# Side-chain replacements in a minibinder against a DUF6314 domain-containing protein

Target sequence: MGGNGMDRIIDIYEMMKNVRRISFQAKSLEGSSTGWNYAGKGNVVVREEGDRLYFIEEIILDNDIWYSDRKLWEFKENYIGFYRFRNGDYEKIFEFLFCDGEFMMKKEYLCSSDLYYGEMKIWDNRICLLIKVKGEKKNEVLEYTYLT

Starting binder sequence: GPKPIIPDDTLEMLIETGQDKYGLTPDQLLSVIAKYSIEMAAEGKLDKLEEFVELVIAEFKRIAQ

Predicted complex (target, then binder):
Amino acid sequence: MGGNGMDRIIDIYEMMKNVRRISFQAKSLEGSSTGWNYAGKGNVVVREEGDRLYFIEEIILDNDIWYSDRKLWEFKENYIGFYRFRNGDYEKIFEFLFCDGEFMMKKEYLCSSDLYYGEMKIWDNRICLLIKVKGEKKNEVLEYTYLT
Amino acid sequence: GPKPIIPDDTLEMLIETGQDKYGLTPDQLLSVIAKYSIEMAAEGKLDKLEEFVELVIAEFKRIAQ
């Protein structure tokens, strides 16, 4: 059942190499004091370097703010490393392990006092990255959908 | 014309500052950010990120009074 994780990682590598578009949604859940509900869409330029894919993302939010993000994906035998570019360098956020047909983070990421939880789901030629953020003032869900 | 592209960590900082320090609603803070990014792009100043940040924070402060 979960014994084909390496084959799945190879499939995801090939799908992600061909990503060209992104959609984004943020929602605040009960207990959040941020009121953070917005959506966006944009383009992704993918650069391949060995076992790494660099995502250069340009996103426009529904309120016409245009911003850039940089993500790095590292493809290993039994996990996918997820990095974000922050303060001049790529910082590892998650390692997604293939378990029981799904990719789940190996361990939560602590940023300041906020805990980040991540999972990755794939269907119908799209890759969905779900990030939950929980902290004193935050209870947020971020959903990135990558398309070819 | 050139796009008004804000680095994501700058956008995150402005959003957090507007909410945490100045108590602005998401609609208020995002409207201010959008306004100044458009004005800076129109004036050809978007490569001066520090000036953009200063203008946004000054407006946050004015609104919050």
């Amino acid at each position: 059942m979960g014994g084909n994780g390496m084959d799945r990682i190879i499939d995801i590598y090939e799908m992600m190499k061909n990503v060209r578009r992104i959609s984004f949604q943020a929602k605040s859940l009960e207990g959040s004091s941020t009121g953070w509900n917005y959506a966006g869409k944009g383009n992704v330029v993918v650069r391949e370097e060995g076992d790494r894919l660099y995502f250069i993302e340009e996103i426009i939010l529904d309120n016409d703010i245009w911003y850039s993000d940089r993500k790095l994906w590292e493809f290993k035998e039994n996990y996918i490393g997820f990095y974000r570019f922050r303060n001049g360098d790529y910082e590892k956020i998650f390692e997604f392990l293939f378990c029981d047909g799904e990719f789940m983070m190996k361990k939560e990421y602590l940023c300041s006092s906020d805990l980040y939880y991540g999972e990755m789901k794939i269907w119908d030629n799209r890759i969905c990255l779900l990030i939950k953020v929980k902290g004193e003032k935050k209870n947020e869900v971020l959903e990135y959908t990558y398309l070819t | 014309g050139p796009k008004p592209i804000i680095p994501d960590d700058t956008l995150e900082m402005l959003i957090e500052t507007g909410q945490d320090k100045y108590g602005l609603t998401p609609d208020q803070l995002l409207s201010v950010i959008a306004k100044y990014s458009i004005e800076m792009a129109a004036e050809g100043k978007l490569d001066k990120l520090e000036e953009f940040v200063e203008l946004v924070i000054a407006e946050f402060k004015r609104i919050a009074q």

The site on the DUF6314 domain-containing protein spans several strands and nearby loops. The 65-residue binder lays its N-terminal loop along target Trp66, Tyr67 and Ser68, while its first two helices cover target Trp36 and Ile65. Acidic side chains on helix 1 meet target Arg84, Arg86 and Lys138.

All structures and effects come from computational assessment of the interface, not from experiment. Each design alters binder residues in the current lead, initially the starting sequence.

## 1. Positions 6, 11 and 12

This design puts valine in place of Ile6, threonine in place of Leu11 and aspartate in place of Glu12. In the loop, Ile6 makes backbone hydrogen bonds with target Trp66 and Ser68. On helix 1, Leu11 touches target Ile65 and Tyr67, and Glu12 forms salt bridges with target Arg84 and Arg86.

The design ranks worse and has no reliably modelled pose. Each side chain shrinks, but their effects cannot be separated here.

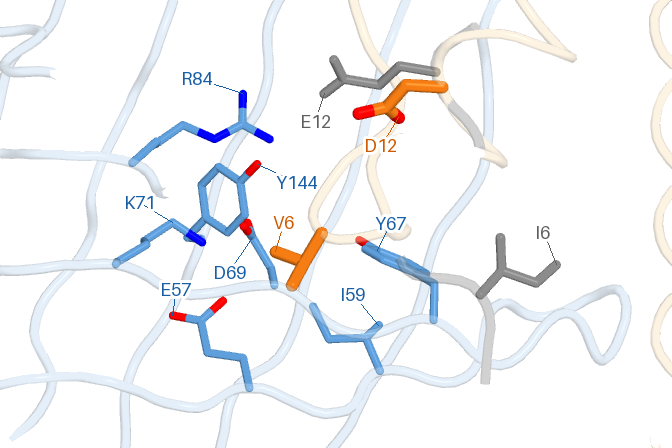
Valine at 6 and aspartate at 12, overlaid on the lead's pose, with old side chains gray, new ones orange and target residues, including Tyr67, Asp69 and Arg84, blue. Here and below, any dashes link polar atoms that lie close in one sampled model; only those that persist from model to model count as bonds in the text.

## 2. Position 15

Lysine goes in place of Ile15, which rests against target Trp36 from helix 1. Binding is predicted to weaken, and the binder's placement becomes uncertain. In this sequence context, trading a branched hydrophobic group for a flexible, charged one may loosen the packing.

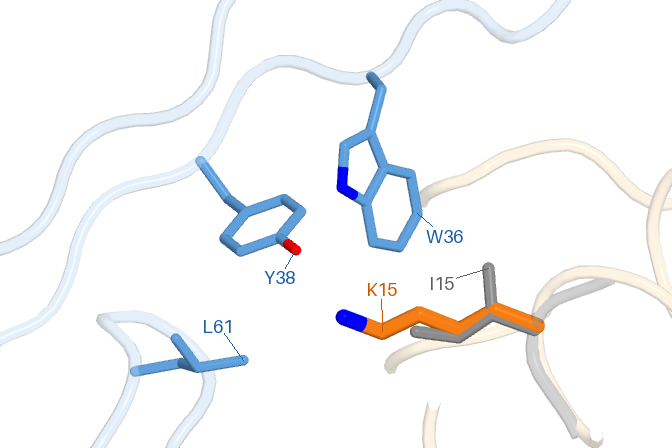
Lysine at 15, overlaid on the lead's pose near target Trp36, Tyr38 and Leu61.

## 3. Position 29

Helix 2 receives isoleucine in place of Leu29, another neighbour of target Trp36. The design ranks about the same and is not kept. Isoleucine preserves the contact, as suits a residue of equal size and similar hydrophobicity. Elsewhere, binder Gln19 gains packing and a hydrogen bond with target Trp36, while binder Leu11 leaves target Ile65.

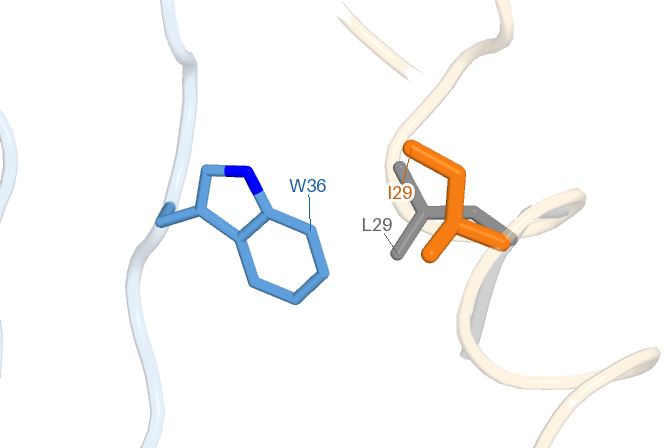
Isoleucine at 29 beside target Trp36.

## 4. Position 30

Proline stands in place of Leu30, which contacts target Trp36, Asn63 and Ile65 from helix 2. The result is a predicted loss, with no dependable pose. Proline lacks the amide hydrogen needed within a helix and may distort this segment.

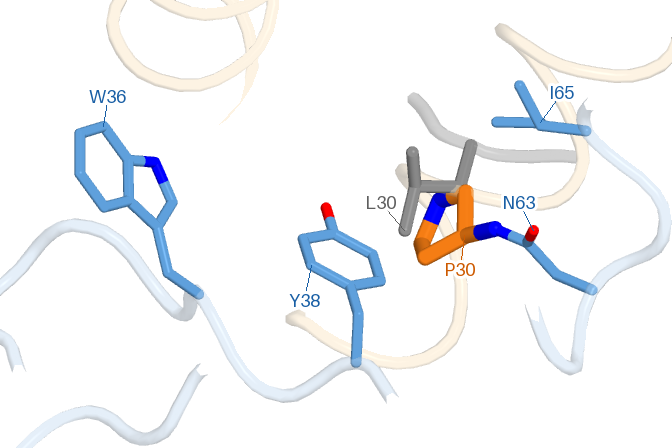
Proline at 30 with target Trp36, Asn63 and Ile65.

## 5. Positions 6, 12 and 20

The replacements are valine in place of Ile6, glycine in place of Glu12 and glutamate in place of Asp20. Ile6 pairs with the target strand, Glu12 bridges to target Arg84 and Arg86, and Asp20 on helix 1 grazes target Lys137.

The design is predicted to bind worse, and its contacts are unresolved. Glycine removes a charge and may destabilize helix 1, although it is not tested alone.

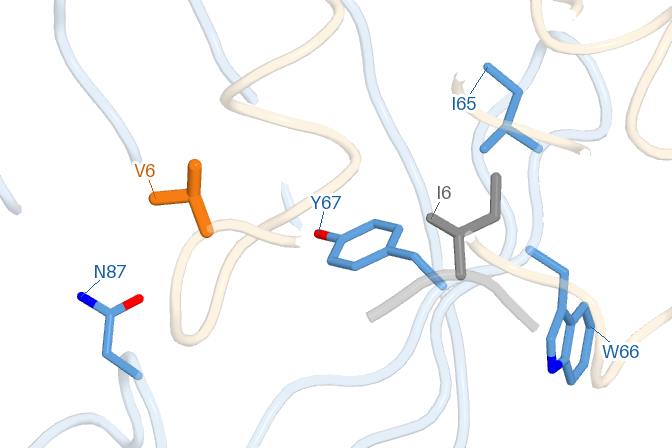
Valine at 6, overlaid on the lead's pose near target Ile65, Trp66 and Tyr67.

## 6. Position 30

Asparagine in place of Leu30 changes the side chain lying against target Trp36, Asn63 and Ile65. This design ranks worse and cannot be placed reliably. A polar amide probably pays a cost for shedding water between the target's tryptophan and isoleucine.

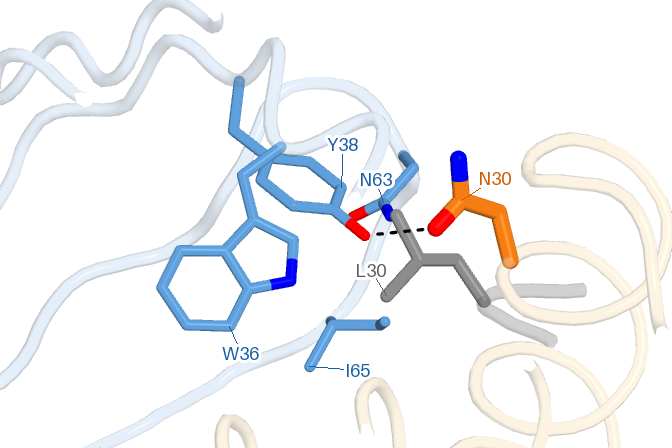
Asparagine at 30 with target Trp36, Asn63 and Ile65.

## 7. Position 6

The sole replacement is valine in place of Ile6, whose backbone bonds to target Trp66 and Ser68. It is predicted to weaken binding and leaves the pose uncertain. Valine could therefore contribute to the losses in designs 1 and 5, though backbone contacts do not explain why the shorter side chain matters.

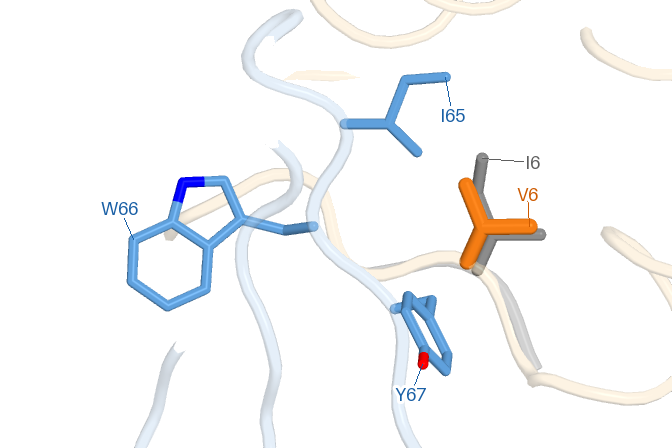
Valine at 6 beside target Ile65, Trp66 and Tyr67.

## 8. Positions 4, 6 and 30

This design has serine in place of Pro4, leucine in place of Ile6 and asparagine in place of Leu30. Pro4 in the loop only brushes target Trp66, Ile6 pairs with the target strand, and Leu30 meets target Trp36, Asn63 and Ile65.

A predicted loss follows, without a credible pose. Asparagine at 30 is unfavorable alone, so little can be inferred about the loop replacements.

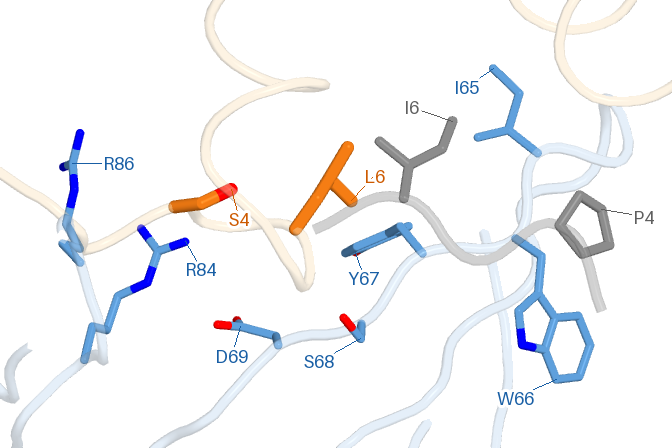
Serine at 4 and leucine at 6, overlaid on the lead's pose near target Trp66, Tyr67 and Ser68.

## 9. Position 16

Helix 1 takes glutamine in place of Glu16, the salt-bridge partner of target Lys138. The design is predicted to bind worse, and no clear arrangement emerges. Glutamine keeps the size but drops the charge, suggesting that this attraction helps hold the starting binder.

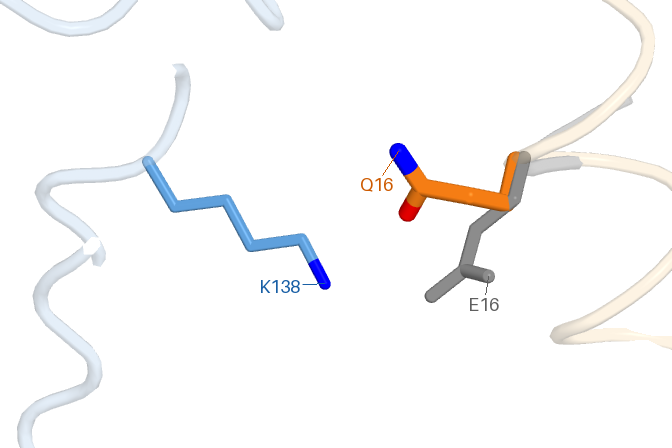
Glutamine at 16, overlaid on the lead's pose near target Lys138.

## 10. Positions 4, 6 and 15

Phenylalanine goes in place of Pro4, tyrosine in place of Ile6 and valine in place of Ile15. The old residues respectively skim target Trp66, pair with the target strand and contact target Trp36.

The combination ranks worse, with no trustworthy pose. A bulky ring at 6 or reduced reach at 15 might be responsible, but neither is isolated.

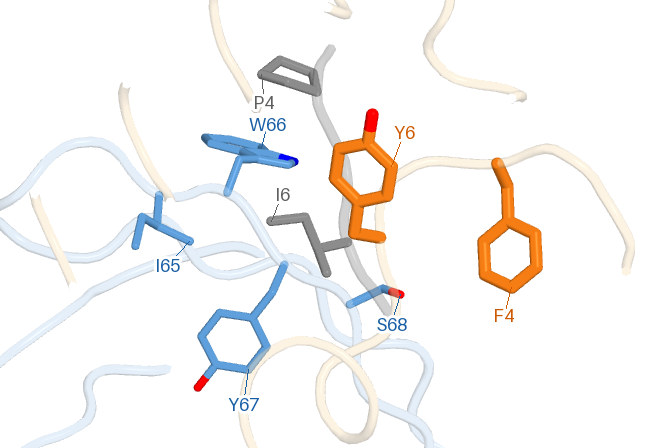
Phenylalanine at 4 and tyrosine at 6, overlaid on the lead's pose along target Ile65 to Ser68.

## 11. Position 33

Valine sits in place of Ile33, a helix 2 residue touching target Ile65. Binding is predicted to weaken, and the pose is unresolved. The starting interface may be too marginal to tolerate even a small cut in hydrophobic surface.

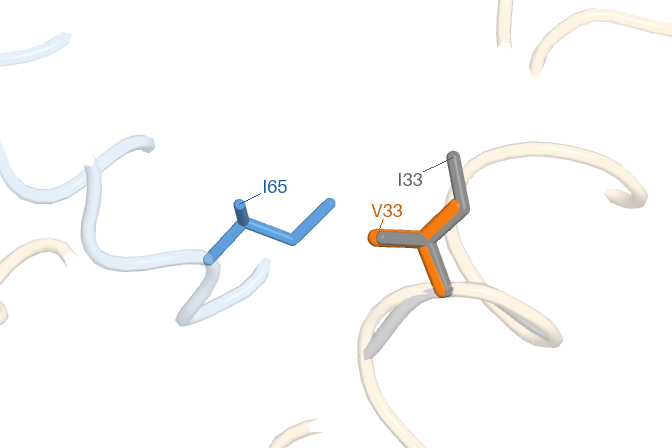
Valine at 33, overlaid on the lead's pose near target Ile65.

## 12. Position 4

The loop carries phenylalanine in place of Pro4, which makes only glancing contact with target Trp66. The design is predicted to bind far better and becomes the current lead.

Phe4 also scarcely reaches target Trp66, and binder Leu11 loses its contact with target Ile65, so the contacts do not explain the gain. Removing proline's backbone constraint may let the loop settle better along the target strand.

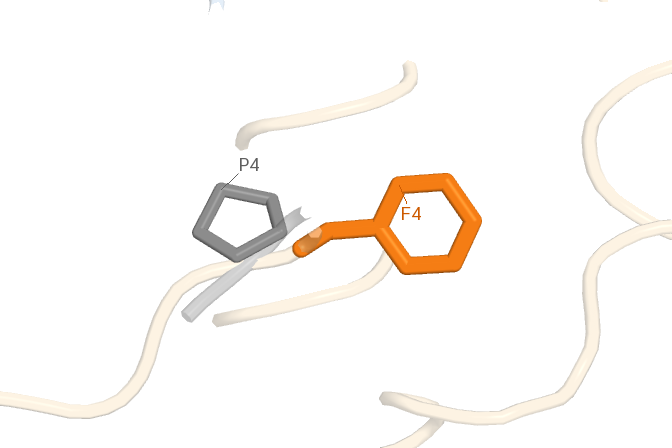
Phenylalanine at 4, with no target residue near enough to draw.

## 13. Positions 3, 5 and 11

This design puts valine in place of Lys3, methionine in place of Ile5 and tryptophan in place of Leu11. In the current lead, Lys3 forms a salt bridge with target Glu58 and leans on target Trp66. Ile5 touches target Glu58 and Trp66 through Ser68, and Leu11 touches target Tyr67.

The predicted loss is large. Val3 keeps the packing but loses the salt bridge, Met5 retains the same partners, and Trp11 shifts to target Leu61 and Ile65. The missing charge or the added bulk at 11 could account for the result.

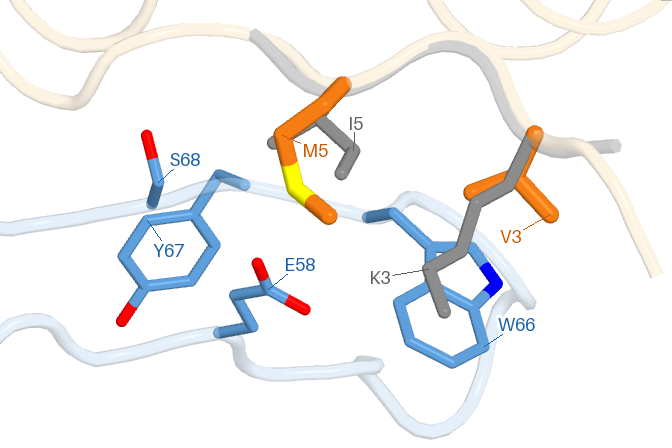
Valine at 3 and methionine at 5 with target Glu58, Trp66, Tyr67 and Ser68.

## 14. Positions 6, 15 and 33

Tryptophan goes in place of Ile6, leucine in place of Ile15 and tryptophan in place of Ile33. These isoleucines engage the target's strand backbone, Trp36 and Ile65, respectively. The design ranks far worse and lacks a reliable pose. The large rings may crowd the interface, though no single cause can be assigned.

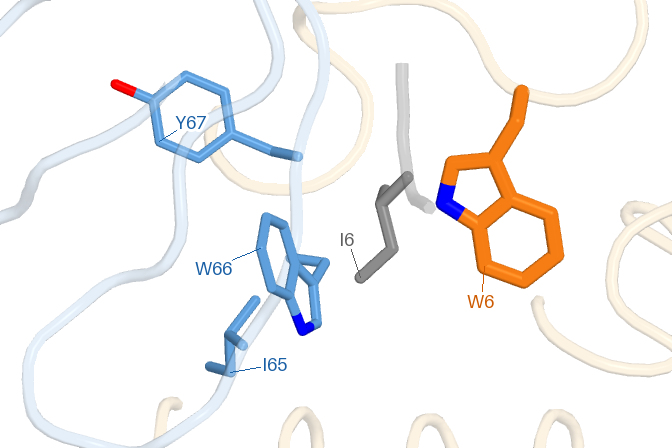
Tryptophan at 6, overlaid on the lead's pose near target Ile65, Trp66 and Tyr67.

## 15. Positions 15, 33 and 34

The replacements are leucine in place of Ile15, tryptophan in place of Ile33 and leucine in place of Ala34. Ile15 meets target Trp36, while the other two face target Ile65 from helix 2.

This design is predicted to bind far worse. The old partners remain, with binder Trp33 also reaching target Trp36 and binder Leu34 reaching target Asp64. Added contact need not mean better fit, and the replacements shared with design 14 are plausible causes.

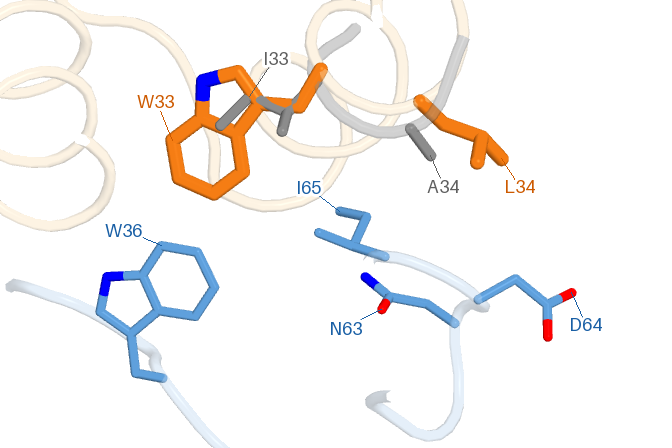
Tryptophan at 33 and leucine at 34 with target Trp36, Asp64 and Ile65.

## 16. Position 8

Helix 1 receives alanine in place of Asp8. The aspartate touches target Tyr67 and Asp69, bonds through its backbone to target Ser68 and forms a salt bridge with target Arg84. Its negative charge also lies near that of target Asp69.

The replacement is predicted to strengthen binding and joins Phe4 in the current lead. Ala8 keeps the packing and backbone bond. Relief of charge repulsion probably outweighs losing the salt bridge here and the one between binder Asp20 and target Lys137.

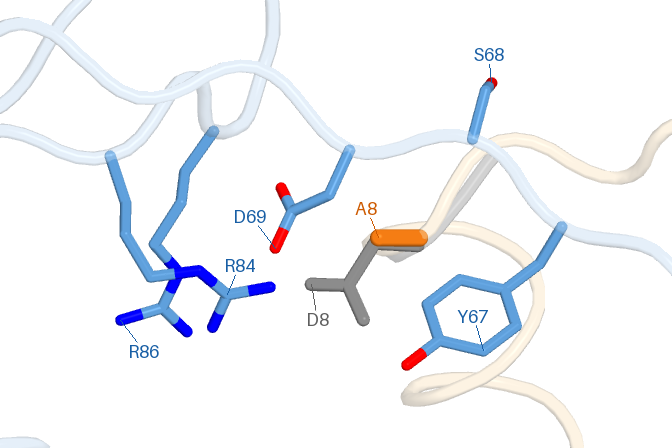
Alanine at 8 with target Tyr67, Ser68, Asp69 and Arg84.

## 17. Positions 6, 15 and 29

This design has methionine in place of Ile6, lysine in place of Ile15 and isoleucine in place of Leu29. Ile6 pairs with the target backbone, Ile15 touches target Trp36, and Leu29 has no consistent partner in the current lead.

The design ranks better, and all three replacements are carried forward. Met6 keeps the backbone bonds and adds packing against target Tyr67. Lys15 lies against target Trp36 and Tyr38 and hydrogen bonds to the latter, while Ile29 reaches target Trp36. Fuller coverage of these aromatic rings may underlie the gain. No replacement earns individual credit, and the loss with lysine alone in design 2 suggests that context matters.

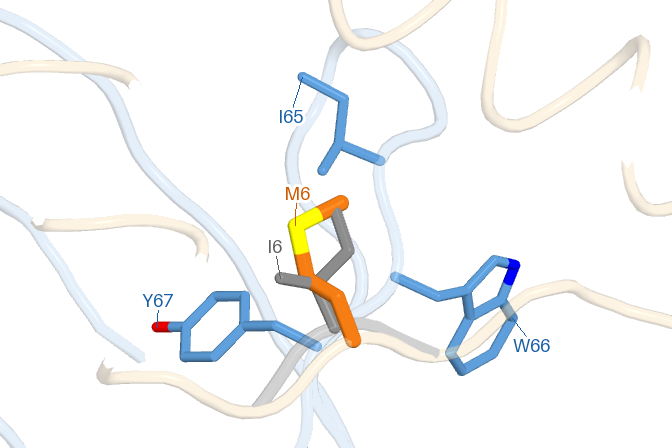
Methionine at 6 beside target Ile65, Trp66 and Tyr67.

## 18. Position 33

Valine in place of Ile33, which contacts target Ile65, is now tested in the current lead. Predicted binding is essentially unchanged, and the lead stands. Val33 still reaches target Ile65, although binder Gln19 no longer lies against target Trp36. Compared with design 11, the surrounding interface may better absorb the shorter side chain.

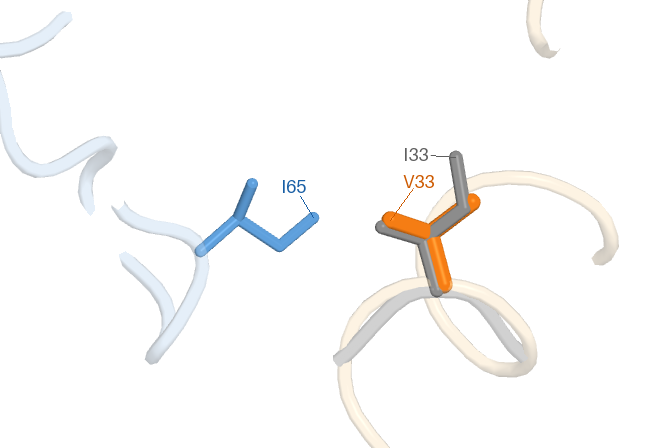
Valine at 33 beside target Ile65.

## 19. Positions 15, 30 and 34

Arginine goes in place of Lys15, alanine in place of Leu30 and arginine in place of Ala34. Lys15 engages target Trp36 and Tyr38, Leu30 touches target Trp36 and Ile65, and Ala34 touches target Ile65.

The design ranks about level with the current lead and is not kept. Arg15 reproduces lysine's contacts, Ala30 largely withdraws, and Arg34 retains target Ile65 while hydrogen bonding to the backbone of target Asn63. Binder Glu16 regains its salt bridge with target Lys138, and binder Met6 leaves target Tyr67. These changes may offset one another.

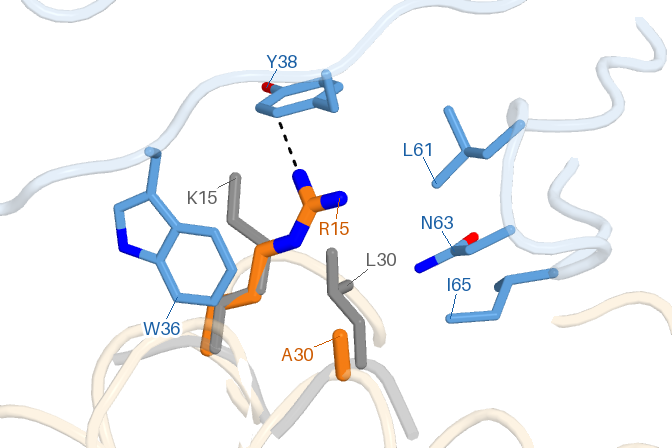
Arginine at 15 and alanine at 30 with target Trp36, Tyr38, Asn63 and Ile65.

## The best design and what the predictions favor

Design 17 is the final lead and ranks far better than the start, carrying Phe4, Met6, Ala8, Lys15 and Ile29.

Final binder sequence: GPKFIMPADTLEMLKETGQDKYGLTPDQILSVIAKYSIEMAAEGKLDKLEEFVELVIAEFKRIAQ

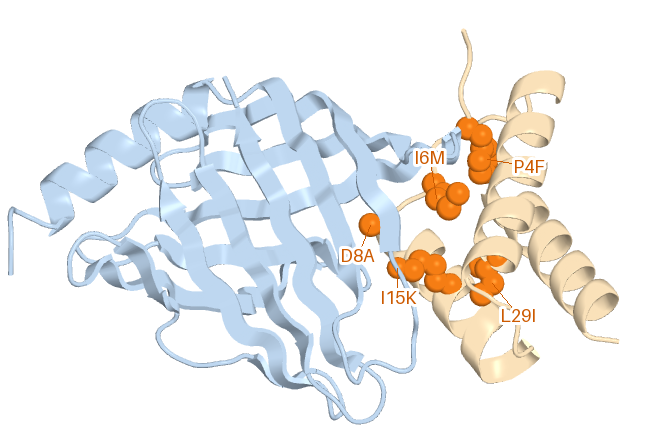
The final complex, with the target pale blue, the binder pale orange and side chains that differ from the start as orange spheres.

The predictions favor a binder whose backbone at positions 6 and 8 pairs with the target strand containing Trp66 and Ser68. Alongside it, binder Lys3 complements target Glu58, and hydrophobic residues at 5, 6 and 11 cover target Tyr67. The clearest individual preferences are phenylalanine over proline at 4, possibly through loop conformation, and a small neutral residue at 8 beside target Asp69.

On the helices, the predictions favor moderately sized nonpolar side chains at 26, 29, 30 and 33 around target Trp36 and Ile65, with binder Gln19 hydrogen bonding to the target's Thr34 and Trp36. In the final context, a long hydrogen-bond donor at 15 reaches target Tyr38, and alanine at 30 is tolerated alongside arginines at 15 and 34.

In the starting context, the predictions disfavor valine at 6, glutamine at 16, and proline or asparagine at 30. Tryptophan at 6, 11 or 33 also merits caution, since it appears only in combinations predicted to bind far worse.